Redesigning a minibinder against a TetR-type protein

An exposed glutamate, with acidic neighbors on one side and a leucine and alanine patch on the other, marked the center of the binding site on the target, an HTH tetR-type domain-containing protein from Actinomycetes.

Target sequence: MPAPLTAEQKADDRELLLAAAESLIYASGVQAVGMDRIREASGLSLKRIYSMFRTKEDIVVAVLRQRDTRWRADLAAFVARFDDPTQRILAVFDWLRNWFAGNGFRGCAWINIHGELGASAPAVLAEVRAHKAAFRAQITALTESERPEVADAIYLLAEGAIVTAGINGTPEIADVARRAAERLLRTGK

Starting binder, 67 residues: SKEESIRRLRELAEKAKKKAKEAPSPSDRKRYKRAERVFRRAEKFLEKGKIKNPPEQIDILARRYGL

Here is the predicted structure of the unmutated complex.
């Protein structure tokens, strides 16, 4: 008789499932991607998929949580390479520029999903809001020892760069946002 | 292609294995060992024709583990 799947094998299947779902959702949006497309892309049976997630909405939430964790960790690791607090804040925009210029960049997944779903799928929209709140908190923490009063303006510059790069395909908009952030940090009492 | 995706998954699995051996903490080691298993399982699925395994899925998996 074949051995039952270990806890590790079940967790590994979950990772494959979520990668397949993330790829489809980012390319096509949430509404265009059904469970059968996720099955086909993941190589897992529907029985196995439903044993992990009861609904497509649950899969989307899990995808967004994993993406958020990696996204924010990558940003944090990048800015931590600089010792100077002002340079750490400005490095946010350097990291954003790299992200915008990356192969396959098609905008912010959270902004795109928010625009697609409107008021529907409350658990997904809550996850979008949680991501943006966590990103705002990262910016606030970076500005705490410098000019905390400009934290929200810097956050708005970052989000403006993100939405603009996603719509126009212009990574260099991050340089514009960076220069504005630098002026705020220098002068913006 | 399928062949290119298999080669890439094998390279990522070997990179994850190396990173696990060099990991600075037990939690990093555990994470990279999982990455290795996930890449090798994706490779097996691709070889068996269970998935097409487009390059975007491989990119997502690699990014999740910092690879």

That glutamate was the target's Glu15, and the binder met the surface around it with helix 2, helix 3 and the loop between them. All structures and outcomes here came from computational prediction, with nothing measured in an assay. Each mutant was made from, and compared with, the best design so far, called the working design.

Mutant 1. V38R/I51S/E56Y/Q57I changed both helices and the loop. Binder Val38 had rested on target Asp12, Glu15 and Leu16, and Ile51 on Ala41 and Ser42. Glu56 had grazed Ser23, while Gln57 had touched Ala20 and hydrogen-bonded to the Ala41 backbone. The mutant was predicted to bind far worse. No reliable pose emerged, although crowding from arginine in valine's small space was one possible cause.

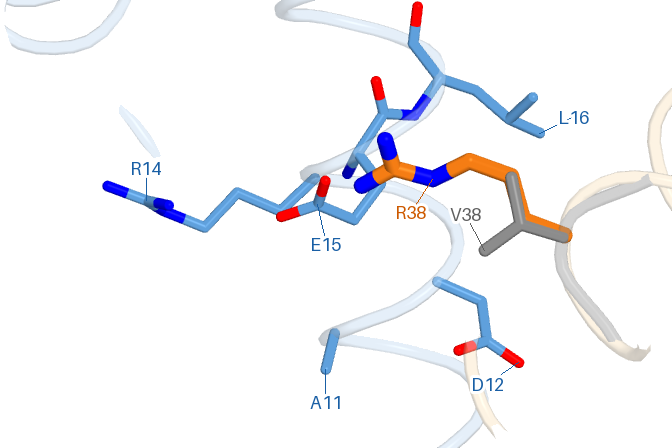
V38R laid onto the earlier pose near target Asp12, Glu15 and Leu16, with the old side chain gray, the new one orange and target residues blue. Only one of the repeated predictions is pictured each time, with dashes for its possible hydrogen bonds; a bond that most other predictions lack is treated as absent in the text.

Mutant 2. In I51T/E56L/I60W/R64Y, replacements at binder positions 51 and 56 accompanied those of Ile60, which had covered target Ala19, Glu22 and Ser23, and Arg64, which had formed salt bridges with Glu15 and Glu22. This combination underperformed badly in silico. It could not be placed confidently, so poor fit of the large rings remained a guess.

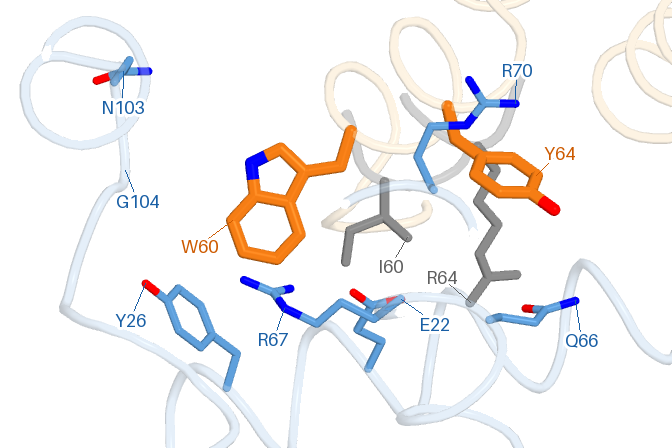
R64Y and I60W overlaid on the earlier pose near target Glu22, Tyr26, Gln66 and Arg70.

Mutant 3. R34K/Y65F replaced binder Arg34, which had only brushed target Ala11 and Asp12, and Tyr65, which had hydrogen-bonded to Glu15. The predicted effect was positive, and this became the working design. Lys34 lay against Ala11 and Glu15 and formed a salt bridge with the latter, while Phe65 also leaned on Glu15. A charged partner may have suited this glutamate better than a hydroxyl did, though neither replacement was tested alone.

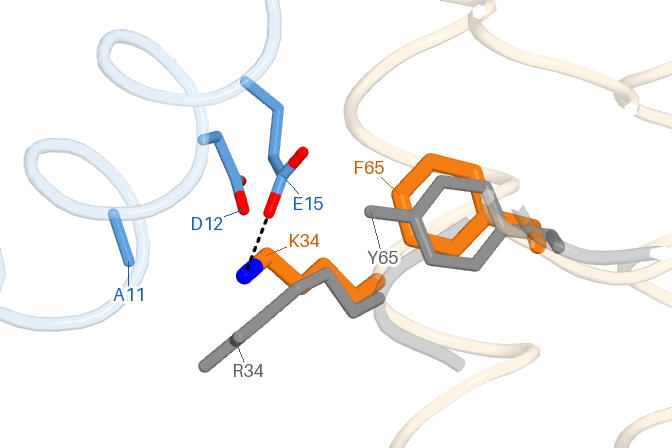
R34K and Y65F beside target Ala11, Asp12 and Glu15.

Mutant 4. R64Q removed the binder arginine that had paired with target Glu15 and Glu22 and hydrogen-bonded to Gln66. It was predicted to strengthen binding and was carried forward. Gln64 gave up the salt bridges but hydrogen-bonded to both Gln66 and Arg70. A neutral amide can donate and accept hydrogen bonds, so it probably sat more comfortably beside the target's positive Arg70.

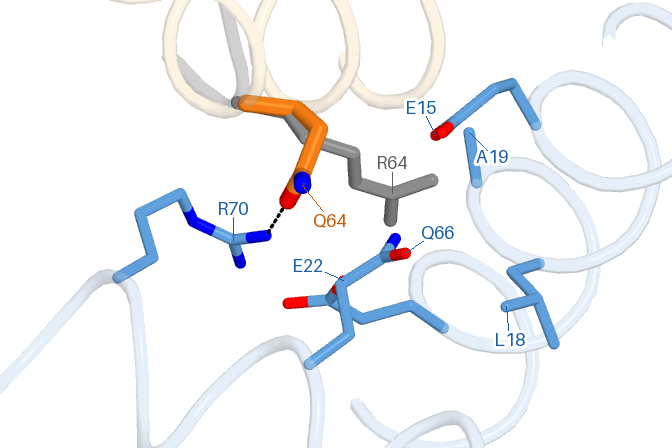
R64Q among target Glu15, Glu22, Gln66 and Arg70.

Mutant 5. E11R/N53M altered binder Glu11 in helix 1 and Asn53 in the loop, neither in steady contact with the target. Predicted binding was essentially unchanged, and the working design stayed. The new side chains also made no lasting contact, which likely explained the result despite some shifts elsewhere.

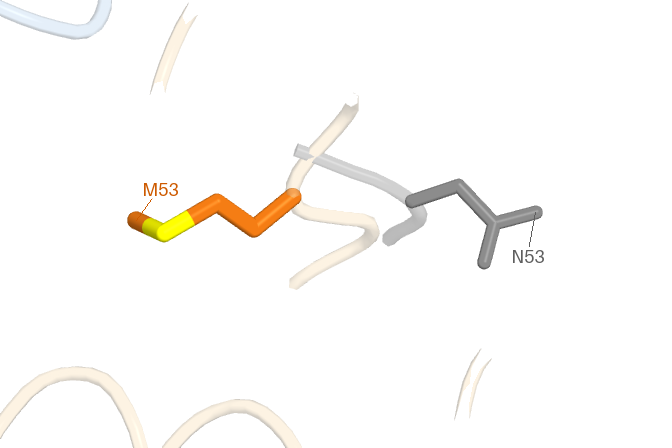
N53M, with no target residue close enough to draw.

Mutant 6. R41Q/E56Q/R63H/F65I replaced binder Arg41 and Glu56, salt-bridged to target Asp13 and Arg106 respectively, along with Arg63, close to Arg70, and Phe65, against Glu15. The set was computed to be strongly unfavorable. Without a dependable pose, loss of the Asp13 pairing was only a candidate explanation.

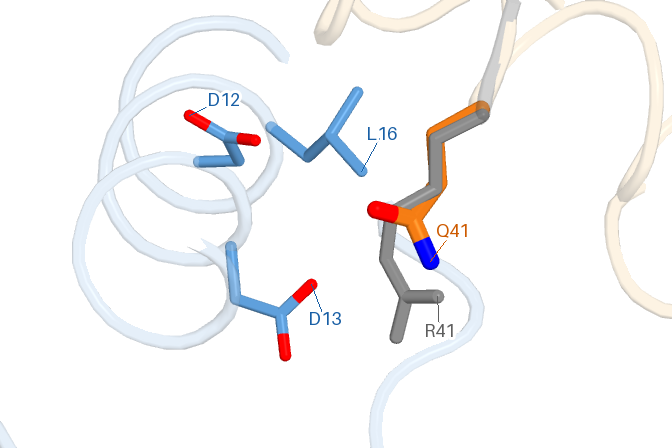
R41Q superimposed on the earlier pose near target Asp12, Asp13 and Leu16.

Mutant 7. R63S shortened binder Arg63, whose positive charge had sat near that of target Arg70. The predicted effect was neutral, so arginine remained. Ser63 hydrogen-bonded to Arg70, an apparent gain that brought no benefit. Perhaps water had already screened much of the repulsion.

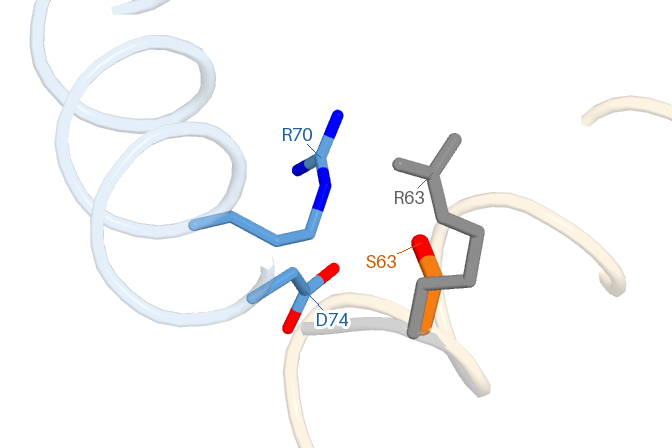
R63S beside target Arg70 and Asp74.

Mutant 8. R37L/F45L/I51T/Q57F changed binder Arg37, which had bridged target Glu8 and Asp12, and Phe45, which had covered Leu16, Gly43 and Leu44, plus Ile51 and Gln57 beside target Ala41. Binding was predicted to weaken sharply. Both leucines scarcely reached the target. Thr51 hydrogen-bonded to the Ala41 backbone, while Phe57 lost that bond and lay on Ala19 and Ala20. The missing Arg37 salt bridges were a plausible cause.

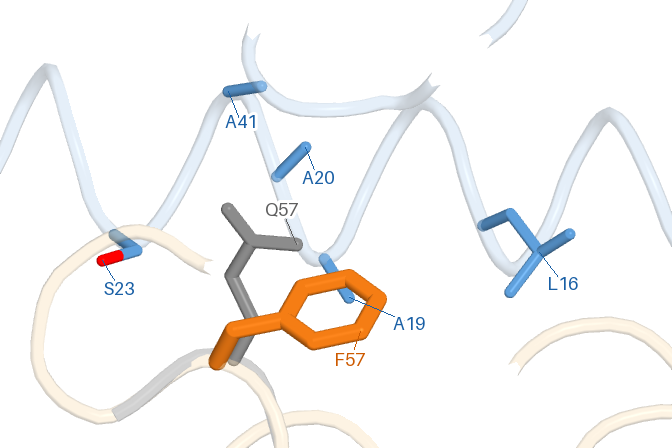
Q57F near target Ala19, Ala20 and Ala41.

Mutant 9. R37K kept the positive charge at the binder position that had paired with target Glu8 and Asp12. It underperformed in silico by a wide margin. Lys37 held Glu8 but lost Asp12, suggesting that arginine's broad guanidinium group could span the two acids where lysine's single amine could not.

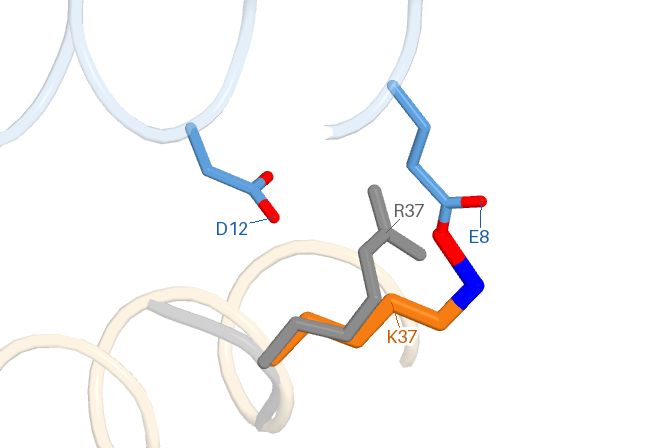
R37K with target Glu8 and Asp12.

Mutant 10. Q57I exchanged binder Gln57, which had touched target Ala20 and hydrogen-bonded to the Ala41 backbone. The mutant was predicted to bind about as well and was not kept. Ile57 nestled against Ala19, Ala20 and Ala41, so nonpolar contact with these alanines may have offset the lost hydrogen bond.

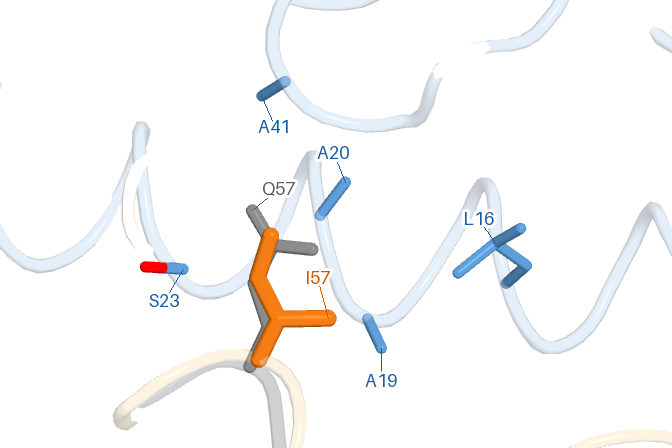
Q57I near target Leu16, Ala19, Ala20 and Ala41.

Mutant 11. A35G/I51T/Q57I/R63S changed binder Ala35, which had no steady target contact, Ile51 and Gln57, both against target Ala41, and Arg63, near Arg70. In silico it roughly matched the working design, which was retained. Ile57 and Ser63 repeated their earlier contacts, Thr51 only skimmed the target, and Gly35 stayed clear. Pooling individually neutral replacements with these others apparently added little.

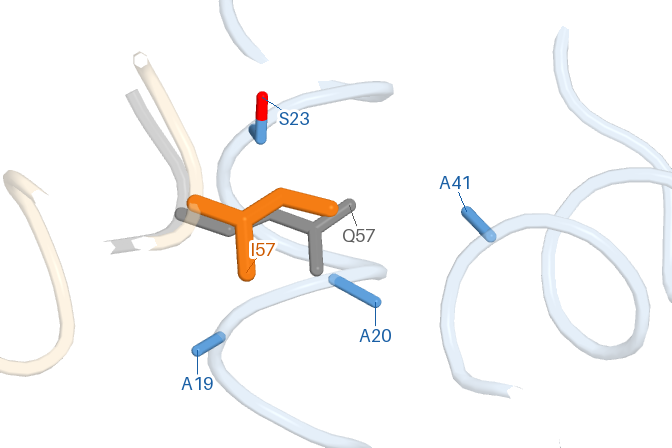
Q57I among target Ala19, Ala20, Ser23 and Ala41.

Mutant 12. V38I/I51K/I60Y/Q64L replaced binder Val38, Ile51 and Ile60, which had lain around target Leu16, Ser42 and Ala19 respectively, and Gln64, hydrogen-bonded to Gln66 and Arg70. The predicted effect was strongly negative. Lys51 and Tyr60 gained hydrogen bonds to the Ala41 backbone and Glu22, but Ile38 lost Leu16, and Leu64 merely rested on Arg70. Losing the amide's hydrogen bonds may have helped outweigh the gains.

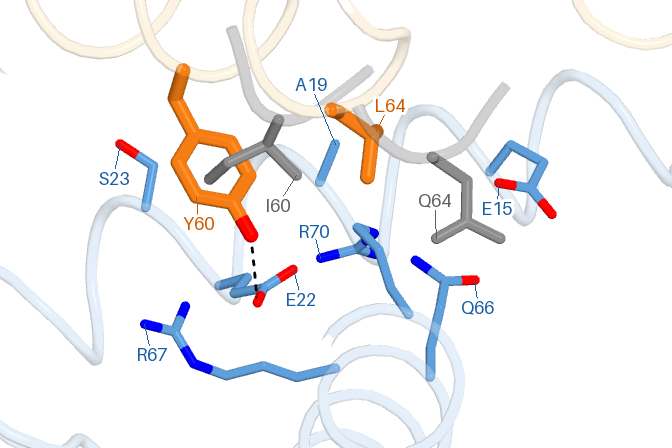
I60Y and Q64L near target Ala19, Glu22, Gln66 and Arg70.

Mutant 13. K34N/R37Y replaced binder Lys34, paired with target Glu15, and Arg37, paired with Glu8 and Asp12. This mutant was predicted to bind much worse. Asn34 hardly met the target, and Tyr37 lay on Asp12 without a salt bridge. Neutral side chains probably left this acidic stretch short of complementary charge.

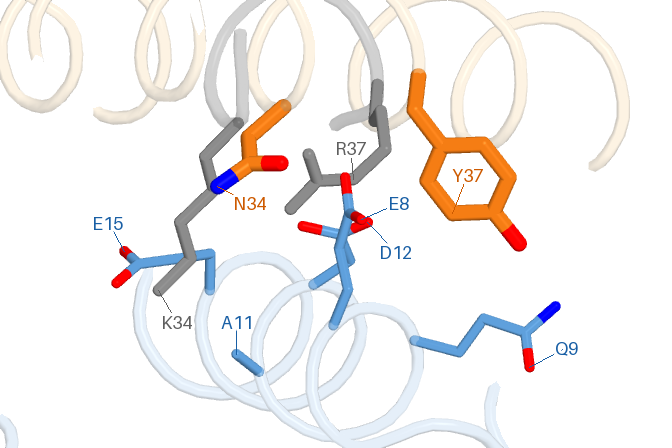
R37Y and K34N facing target Glu8, Asp12 and Glu15.

Mutant 14. F45L/I51T/N53M/D59N changed binder Phe45, on target Leu16, Gly43 and Leu44, and Ile51, on Ala41 and Ser42. Binder Asn53 and Asp59 had made no steady contact. The mutant outperformed the working design in silico and took its place. Thr51 hydrogen-bonded to the Ala41 backbone, Leu45 made only glancing contact, and Met53 and Asn59 stayed off the target. The new bond may have helped, but I51T had also appeared in neutral and unfavorable mutants, and the contacts did not settle the cause.

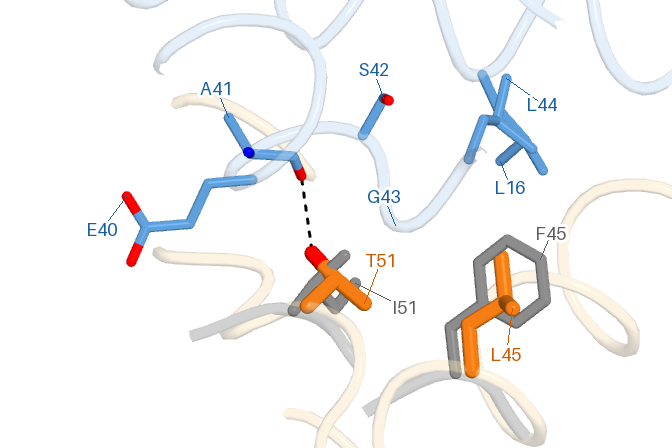
F45L and I51T near target Leu16, Ala41, Ser42 and Gly43.

Mutant 15. R63W/F65Y replaced binder Arg63, near target Arg70, and Phe65, against Glu15. The pair was computed to be unfavorable and was dropped. Trp63 spread over Arg67, Arg70 and Trp71 and hydrogen-bonded to Asp74. However, Tyr65 only grazed Glu15, and binder Lys34 and Leu61 no longer packed against it. Contact at the rim seemed to come at the center's expense.

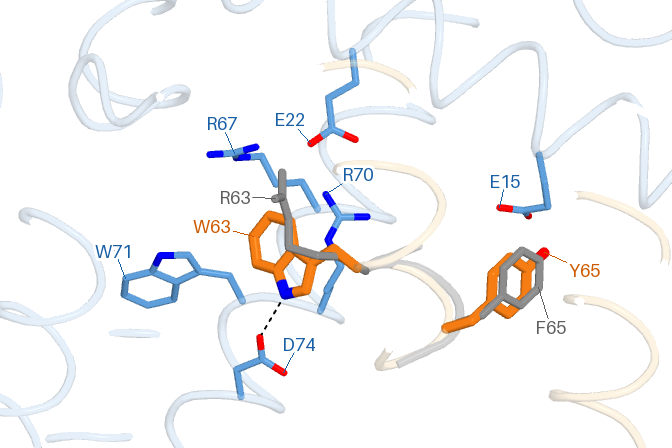
R63W and F65Y with target Glu15, Arg67, Arg70, Trp71 and Asp74.

The best design was mutant 14, which carried R34K/F45L/I51T/N53M/D59N/R64Q/Y65F relative to the start. It was predicted to bind far better than the starting binder, with a confidently modelled interface.

Final sequence: SKEESIRRLRELAEKAKKKAKEAPSPSDRKRYKKAERVFRRAEKLLEKGKTKMPPEQINILARQFGL

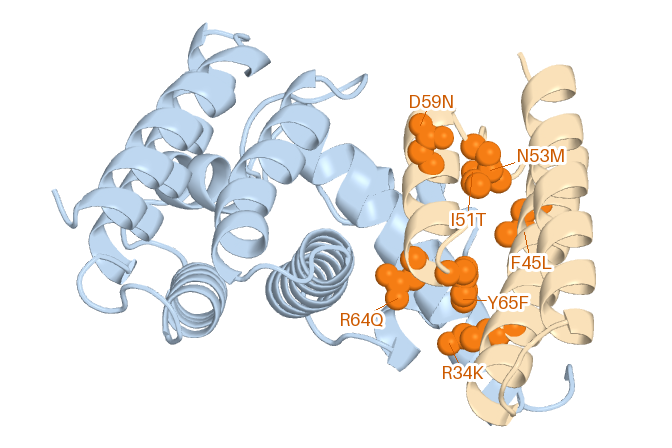
The final complex, with the target pale blue, the binder pale orange and side chains that differ from the start as orange spheres.

The predictions favored positive side chains along binder helix 2, facing the target's acids: Lys34 for Glu15, Arg37 for Glu8 and Asp12, and Arg41 for Asp13. The evidence was clearest at position 37, where even lysine fell far short. In the middle, nonpolar binder Val38, Ile60, Leu61 and Phe65 covered the target helix around Glu15, Leu16 and Ala19. Neutral hydrogen-bonding groups suited the edges, with binder Gln64 meeting target Gln66 and Arg70 and, less certainly, Thr51 meeting the Ala41 backbone. Binder position 57 accepted glutamine or isoleucine, and position 63 arginine or serine. The predictions argued against combinations that stripped positive charge from helix 2, put large rings at position 60 alongside hydrophobic residues at 64, or loosened the packing around target Glu15.